Interviewer: The target is a Rieske (2Fe-2S) protein from Paenibacillus: MKRYLVAKSSDLPEGGRKLADVNGVQIGLFRLGEDYYAWRNMCPHMAAPACRGEVCGTRLPSMVYEYDYGMEGQVLRCPWHGWEFDLRTGRHLVDANVKLIGYKVETEQDQIYVWAP

The starting antibody Fv, numbered sequentially along each chain, is: VH: QVQLVQSGAEVKKPGASVKVSCRASGYTGRYSLYSWVRQAPGQGLEWMGWIFPSVDYSDYSQKLQGRVTMTTDTSTNTVYMELRTLQSDDTAVYYCARESAPPPPSPGDPSEEVWGQGTTVTVSS VL: DVVMTQSPLSLPVTLGQPASISCRSSQSLDDKDFPIILNWFQQGPGQSPRRLIYKVSNRDSGVPDRFSGSGSGTDFTLKISRVEAEDVGVYYCMQGSNFKFTFGGGTKVEIK

The predicted pose of the binder on its target:
């Protein structure tokens, strides 16, 4: 495992993302508040570039004739088949056994690092 | 089910551009992948690029980067492939393909794949 | 770019007999975190291509079970356990590493 510099926090606004090539693997770095999350740009379904998808909210469980929308800015939706993932955990919203491949993120001052092989 | 109908054959001179359309009919959703593949006479298949209509995001083969543009018109369920600065070795049949799956998917769900009939583009002086 | 090399280029077979098509990549397609993206396509005479196999060994819907795929690293194989008349055509492998695709040169299957 090695630590790779992928971004400066000054270059990554709130709710923003940056794609980076880390040792031949493309990784999406996402900012949610004061936290950062790094996911491989690969949907576990069919390998589509998931990190190019929409960052959005999702429909929450609700009663008949209700529409509950939540998690705005916390959901990554794959552009191919519309699979939705929690950006904080990488888990698919319907089947939590399915998840994005994640990487440990570390910050030092304004520098953002990702740990990868 | 879903069918892809491509625009008709074209004859072009070197240096011109061609824009081929691919219209999806039947049930369609915006979460899909369109790919363009060409086949020169007597030759194999060559991947050109893809586009995701849902996010208007495309990528191209390195060989064609800078000469090809793929766009979509979601109101008509149509994707376009434009190839510029044509040369004689661009003579080929151009295929579009669409792949999608019904929501809500479970892990490992099969994709539905369909191909257009192909569009012959001939580049000759 | 990853180069895909198929063999044989032409494969005459007797109806009812097995056929085996090889595809070799210029670099390993292995990924420690994800299944290998290696697909097989069939193109009948005068027809558009269709996908038969995805992710090395998974048959698409409607593909007969006489078709099977296998392999890892750089070496991949498509097998037809008993060739039928409808199986004539050209078969292509395609790799999809980093969601960029490269076809092999094709293998023509014909009945002798």
């Amino acid at each position: 495992m090695k630590r790779y510099l992928v971004a400066k926090s000054s270059d990554l606004p709130e709710g923003g993302r940056k794609l980076a090539d880390v040792n031949g693997v493309q990784i999406g770095l996402f900012r949610l508040g004061e936290d950062y999350y790094a996911w491989r740009n690969m949907c576990p379904h069919m390998a589509a570039p998931a990190c190019r998808g929409e960052v959005c909210g999702t429909r929450l469980p609700s009663m008949v004739y209700e529409y509950d929308y939540g998690m705005e800015g916390q959901v990554l939706r794959c552009p191919w088949h519309g699979w939705e993932f929690d950006l904080r955990t990488g888990r698919h919203l319907v089947d939590a056994n399915v998840k994005l491949i994640g990487y440990k993120v570390e910050t030092e001052q304004d520098q953002i690092y990702v740990w990868a092989p | 089910q879903v069918q892809l109908v491509q625009s008709g054959a074209e004859v072009k001179k070197p240096g011109a551009s061609v824009k081929v359309s691919c219209r999806a009919s039947g049930y369609t959703g915006r979460y899909s992948l369109y790919s363009w593949v060409r086949q020169a006479p007597g030759q194999g298949l060559e991947w050109m690029g893809w586009i995701f209509p849902s996010v208007d995001y495309s990528d191209y083969s390195q060989k064609l980067q800078g000469r090809v543009t793929m766009t979509t018109d979601t109101s008509t369920n149509t994707v376009y492939m434009e190839l510029r600065t044509l040369q004689s070795d661009d003579t080929a049949v151009y295929y579009c393909a669409r792949e999608s799956a019904p929501p809500p998917p479970s892990p490992g769900d099969p994709s539905e794949e369909v191909w257009g009939q192909g569009t012959t583009v001939t580049v000759s002086s | 770019d990853v180069v895909m090399t198929q063999s044989p280029l032409s494969l005459p077979v007797t109806l009812g007999q097995p056929a085996s098509i090889s595809c070799r990549s210029s670099q390993s397609l292995d990924d420690k975190d994800f299944p290998i993206i290696l697909n097989w396509f069939q193109q009948g005479p005068g027809q558009s291509p269709r996908r038969l196999i995805y992710k090395v060994s998974n048959r698409d819907s409607g593909v007969p079970d006489r078709f099977s795929g296998s392999g890892s690293g750089t070496d991949f194989t498509l097998k037809i356990s008993r060739v039928e008349a409808e199986d004539v055509g050209v078969y292509y492998c395609m790799q999809g590493s980093n969601f960029k695709f490269t076809f092999g040169g094709g293998t023509k299957v014909e009945i002798k």

Designer: All structures and binding effects here are computed estimates that await experimental confirmation.

Interviewer: Does the mutant with heavy-chain V55D and light-chain I37L bind more tightly than the starting design?

Designer: No, predicted binding is far weaker, so we keep the starting design. V55 in CDR-H2 rests against target G53 and P79, whereas aspartate only grazes R52. Leucine keeps I37's contact with target A47. A charge on a nonpolar patch is the likelier problem, though the replacements aren't separated.

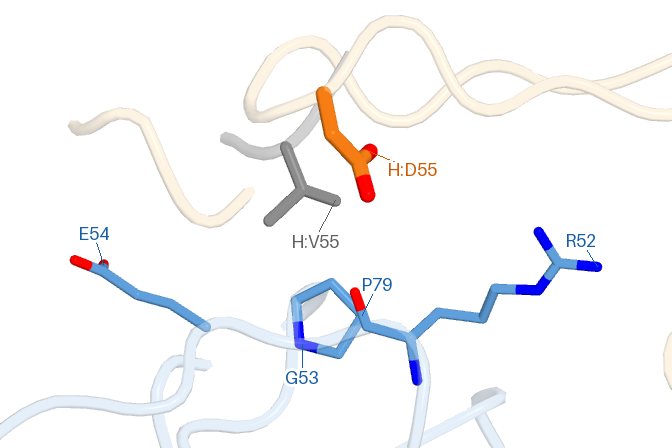
Heavy-chain V55D near target R52, G53 and P79, with the old side chain gray, the new one orange and the target blue. Dashes in these pictures mark polar contacts in a single prediction; the text follows the consensus of the predictions, so the two can differ.

Interviewer: Are heavy-chain P105R and D109E likely to strengthen binding?

Designer: No, they are probably neutral, and neither is kept. In CDR-H3, arginine trades proline's packing on target W83 for a brush with V94, and glutamate loses aspartate's faint contact with H45. Heavy-chain P107 also leaves W83 and V98, so the loop seems to tolerate some rearrangement.

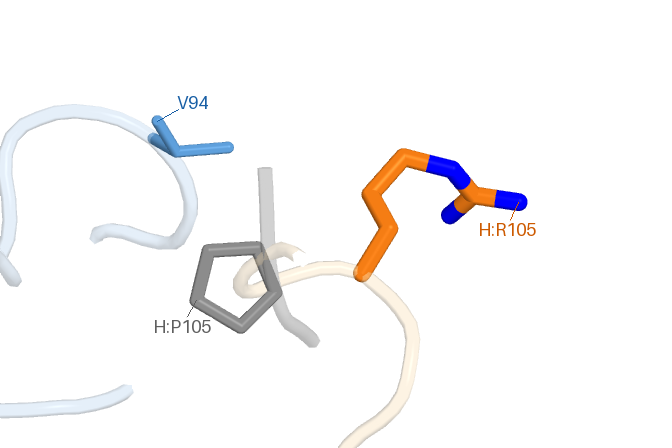
Heavy-chain P105R near target V94, with the old binder laid onto the new pose.

Interviewer: Is heavy-chain Y31D likely to hurt the interaction?

Designer: No, it should help, and this mutant becomes the best design so far. The CDR-H1 tyrosine hydrogen-bonds to target R77 and lies across P79 through G82. Aspartate covers less surface but forms a salt bridge with R77, while heavy-chain S32 gains a backbone hydrogen bond to P79. Those gains plausibly outweigh the lost packing.

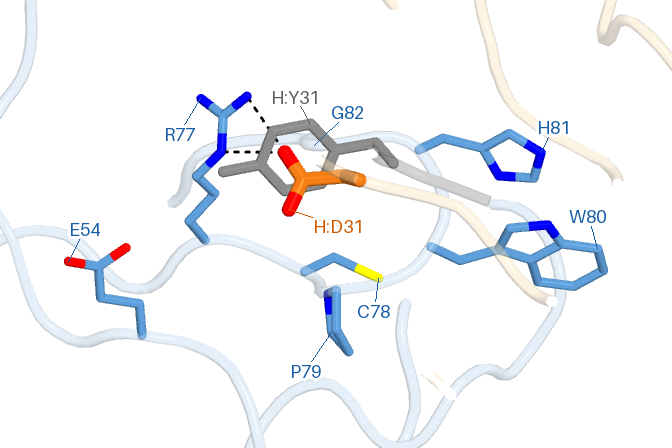
Heavy-chain Y31D with target R77, P79, W80, H81 and G82.

Interviewer: What's the likely effect of heavy-chain R30K with S111L?

Designer: Likely a gain in binding, and both carry forward. Lysine, like arginine, pairs with target E54 while sitting near the similarly charged R77. In CDR-H3, serine hardly reaches target H81, but leucine packs against it. That suggests a benefit from added nonpolar contact, though this mutant alone can't assign credit.

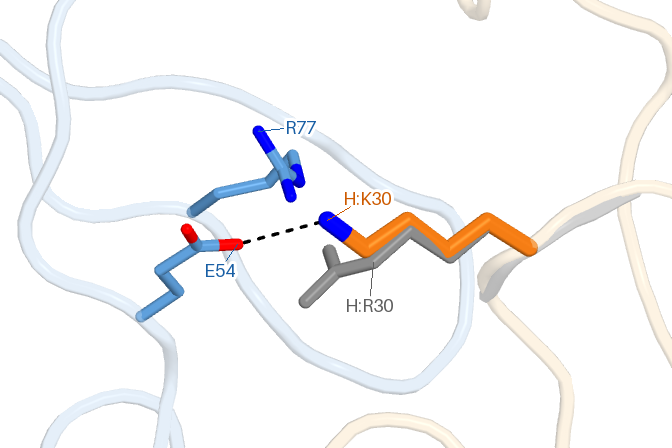
Heavy-chain R30K with target E54 and R77.

Interviewer: Does light-chain F34Y bind more tightly than the best design so far?

Designer: No, predicted binding is essentially unchanged, so phenylalanine stays. This CDR-L1 ring lies against target M42, C43, P44 and I101. Tyrosine keeps those contacts, reaches R40 and hydrogen-bonds to the M42 backbone. The new bond may only repay the cost of taking the hydroxyl out of water.

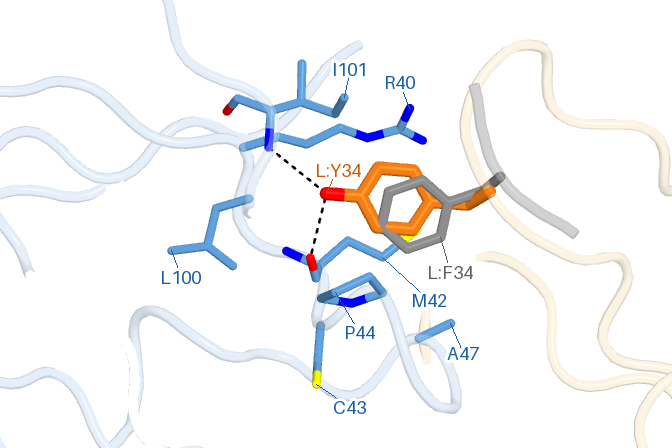
Light-chain F34Y with target R40, M42, C43, P44 and I101.

Interviewer: Is heavy-chain V55T likely to strengthen binding?

Designer: No, it probably weakens it, and valine stays. Threonine is about the same size but only skims target R52, G53 and P79. Heavy-chain D31 and P107 gain contacts elsewhere without making up the loss. Swapping a methyl for a hydroxyl seems to spoil the nonpolar fit on G53 and P79.

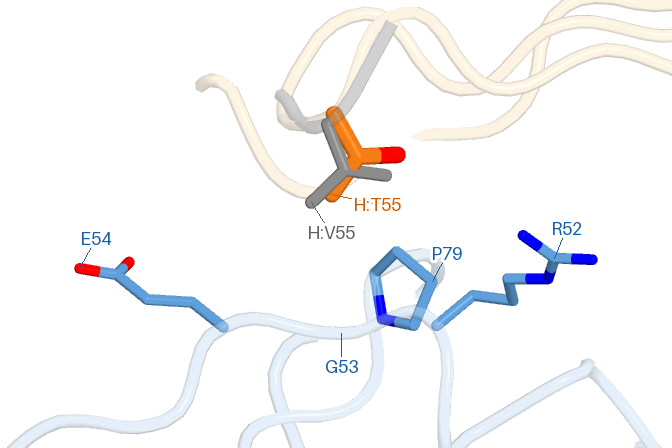
Heavy-chain V55T with target R52, G53 and P79.

Interviewer: Would heavy-chain V55Y with light-chain F99G hurt the interaction?

Designer: Yes, it likely hurts badly, and both are dropped. The model can't place this mutant reliably, so its contacts are unknown. Tyrosine may crowd valine's spot, and glycine removes the CDR-L3 ring that covers target A47, A48, P49 and W80. Either could be responsible.

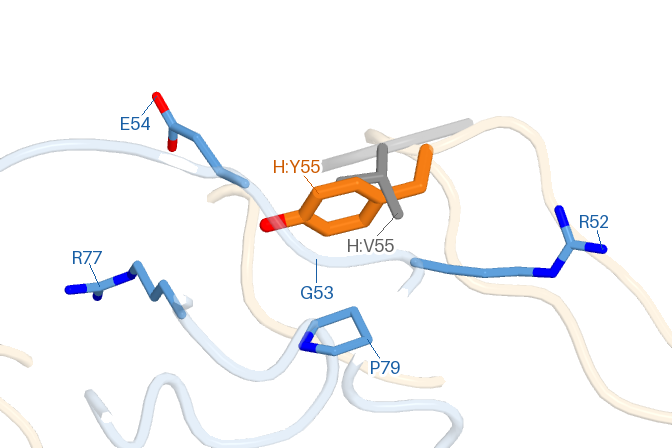
Heavy-chain V55Y with target R52, G53 and P79.

Interviewer: What's the likely effect of heavy-chain D31G with light-chain D31R?

Designer: Likely a loss in binding, so both aspartates stay. Heavy-chain glycine gives up the salt bridge to target R77 and scarcely meets P79 and W80. In CDR-L1, arginine gives up the bridge to target R40 and leans on M42. Heavy-chain V55 and light-chain D33 also lose packing. The broken charge pairs are a plausible cause, but their shares are unknown.

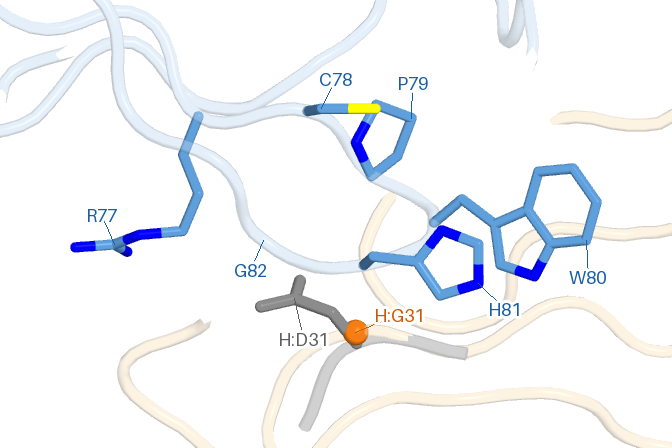
Heavy-chain D31G with target R77, P79 and W80.

Interviewer: Does light-chain F34G bind more tightly than the best design so far?

Designer: Yes, it is predicted to, and it carries forward. Glycine loses the ring's packing, retaining only slight contact with target M42 and I101. However, light-chain P35 now settles on M42, and heavy-chain E99 gains a hydrogen bond to W80. Removing the ring may let the loops seat better, though the contacts don't fully explain the gain.

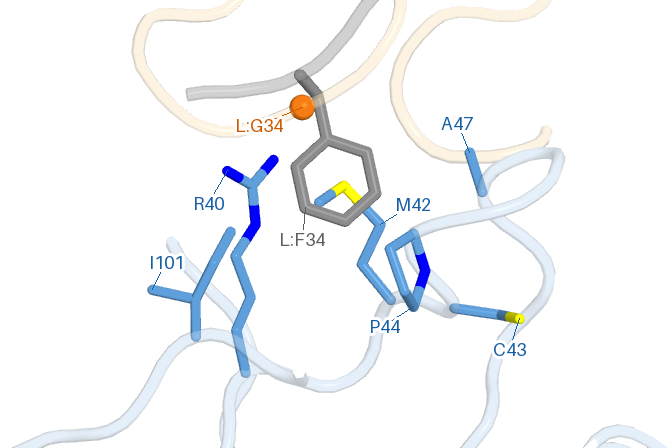
Light-chain F34G with target M42, C43, P44 and I101.

Interviewer: Is heavy-chain E99V likely to strengthen binding?

Designer: No, it probably weakens it greatly, so glutamate stays. This CDR-H3 side chain hydrogen-bonds to target W80 and H81. Valine keeps the backbone bond and packing with W80 but can't make the side-chain bonds. Heavy-chain K30 also loses its bridge to E54, and S32 its bond to P79, suggesting that glutamate anchors the wider interface.

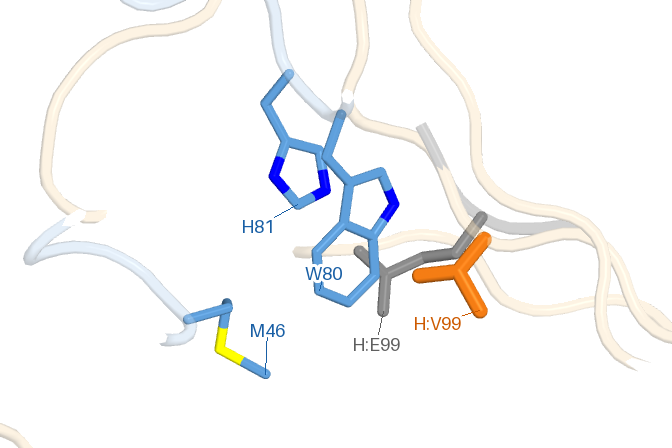
Heavy-chain E99V with target W80 and H81.

Interviewer: Is heavy-chain F52M likely to hurt the interaction?

Designer: No, the interaction probably stays the same, and we keep phenylalanine. In CDR-H2 it contacts target P49, P79 and W80. Methionine loses W80 but still covers both prolines, which is apparently enough.

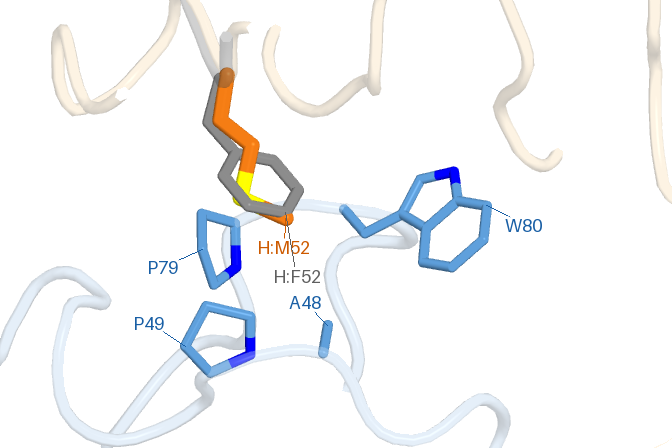
Heavy-chain F52M with target P49, P79 and W80.

Interviewer: What's the likely effect of light-chain Y54M with F99W?

Designer: Likely a loss in binding, and neither is kept. At framework position 54, methionine touches target M46 as tyrosine does. Tryptophan keeps A48 and P49, reaches N41 and hydrogen-bonds to the A47 backbone, but loses phenylalanine's packing on A47 and W80. The larger ring may fit less well, though Y54M could contribute.

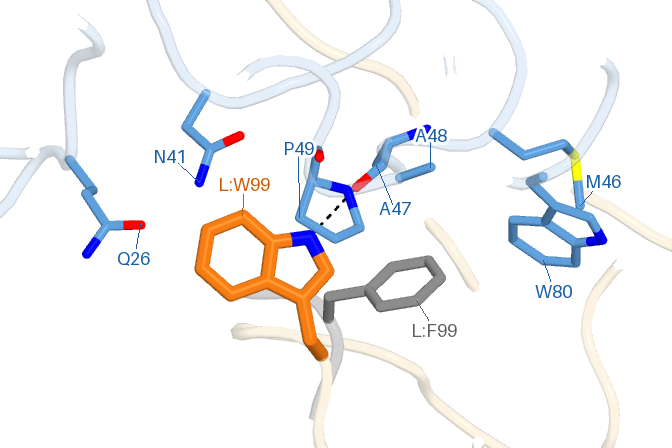
Light-chain F99W with target N41, A47, A48, P49 and W80.

Interviewer: Does heavy-chain F52L bind more tightly than the best design so far?

Designer: No, computed binding is about the same, so phenylalanine remains. Leucine preserves the contacts with target P49, P79 and W80. Together with methionine, it suggests that this spot needs nonpolar bulk but not necessarily a ring.

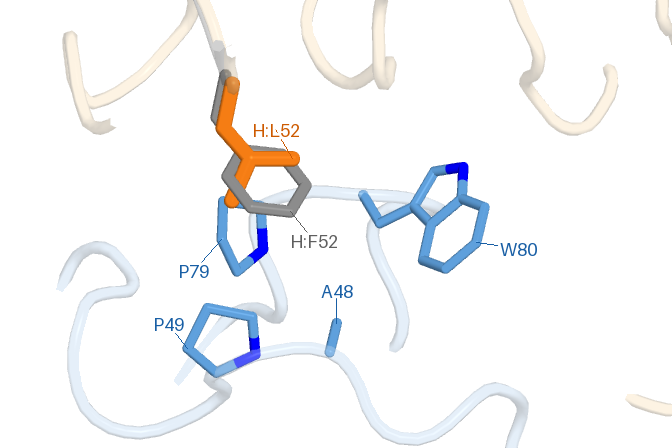
Heavy-chain F52L with target P49, P79 and W80.

Interviewer: Is heavy-chain L111S likely to strengthen binding?

Designer: No, it probably weakens it, and leucine stays. Leucine spans target M46 and H81, while serine hardly reaches H81. Heavy-chain E99 also loses a hydrogen bond to W80, and new contacts from S106 and P107 don't compensate. This reversal isolates position 111 and supports leucine's part in the earlier gain with R30K.

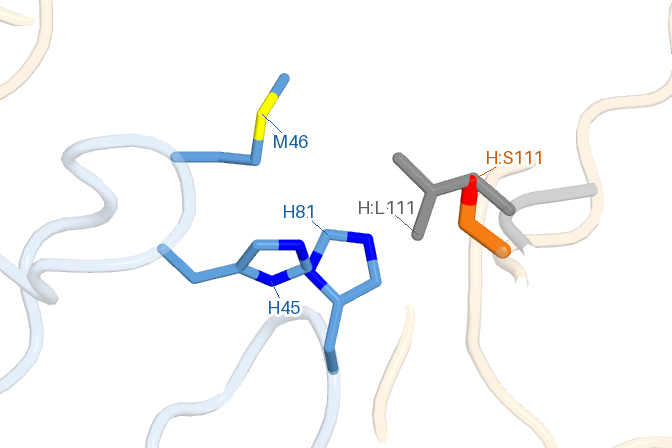
Heavy-chain L111S with target M46 and H81.

Interviewer: Would heavy-chain D31Y with G108K hurt the interaction?

Designer: No, it probably stays the same, and neither is adopted. Tyrosine replaces the salt bridge with hydrogen bonds to target E54 and R77 and broader packing, while heavy-chain K30 loses its bridge to E54. CDR-H3 position 108 makes no lasting contact as glycine or lysine. Aspartate's earlier advantage may depend on its surroundings, or lysine may offset a loss indirectly.

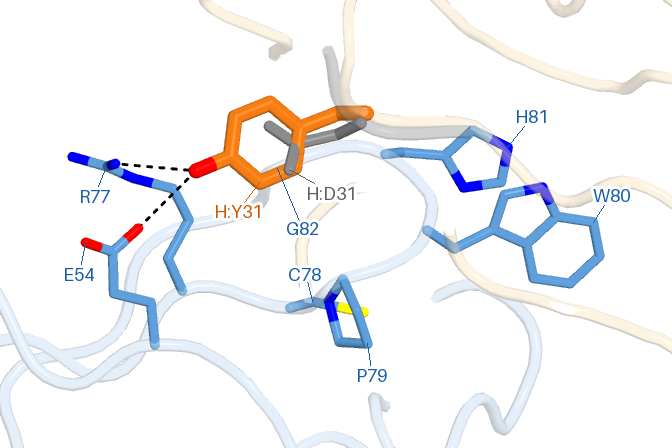
Heavy-chain D31Y with target E54, R77, P79, H81 and G82.

Interviewer: What's the likely effect of heavy-chain D31E with F52W?

Designer: Likely a large loss in binding, so both are dropped. The longer glutamate still touches target R77, P79 and G82, but loses the salt bridge and approaches the negatively charged E54. Tryptophan keeps phenylalanine's contacts and adds A48. Misplaced charge or excess bulk could each explain it.

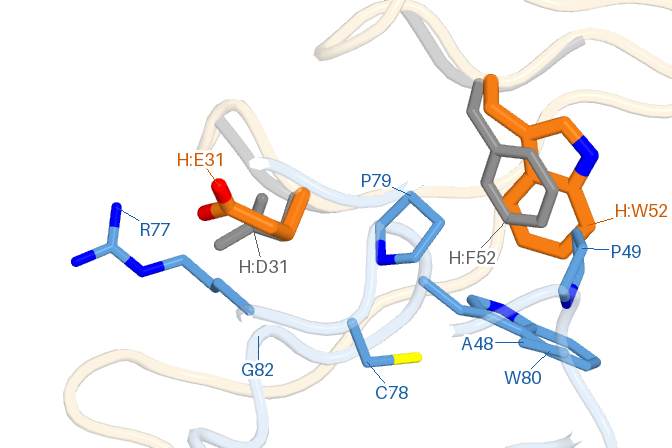
Heavy-chain D31E and F52W with target A48, P49, R77, P79 and W80.

Interviewer: Which design is best overall, and what does this target want?

Designer: The best combines heavy-chain R30K, Y31D and S111L with light-chain F34G. It is predicted to bind far better than the start, with a confidently modelled interface. Its sequence is: VH: QVQLVQSGAEVKKPGASVKVSCRASGYTGKDSLYSWVRQAPGQGLEWMGWIFPSVDYSDYSQKLQGRVTMTTDTSTNTVYMELRTLQSDDTAVYYCARESAPPPPSPGDPLEEVWGQGTTVTVSS VL: DVVMTQSPLSLPVTLGQPASISCRSSQSLDDKDGPIILNWFQQGPGQSPRRLIYKVSNRDSGVPDRFSGSGSGTDFTLKISRVEAEDVGVYYCMQGSNFKFTFGGGTKVEIK

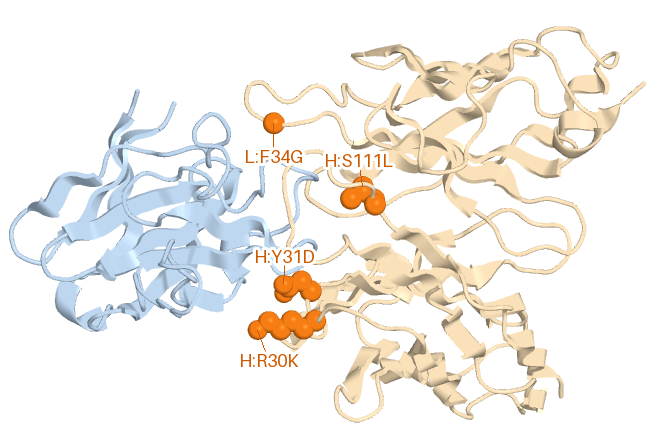
The whole final complex, with the target pale blue, the binder pale orange and side chains that differ from the start as orange spheres.

Designer: The predictions favor heavy-chain E99 hydrogen-bonding to target W80 and H81, with leucine at heavy-chain 111 covering M46 and H81. Around target P49, G53 and P79, they favor a compact nonpolar valine at heavy-chain 55 and phenylalanine, leucine or methionine at heavy-chain 52. Light-chain 34 does better as glycine than as an aromatic residue.

The favored design also pairs heavy-chain D31 with target R77, heavy-chain K30 with E54 and light-chain D31 with R40, and lays light-chain F99 over A47 through P49 and W80. Evidence for these comes mostly from paired replacements, and tyrosine can be tolerated at heavy-chain 31.

The predictions argue against polar side chains at heavy-chain 55, serine at heavy-chain 111 and removing the heavy-chain E99 carboxylate. Less certainly, they disfavor glutamate at heavy-chain 31 and tryptophan at heavy-chain 52 or light-chain 99.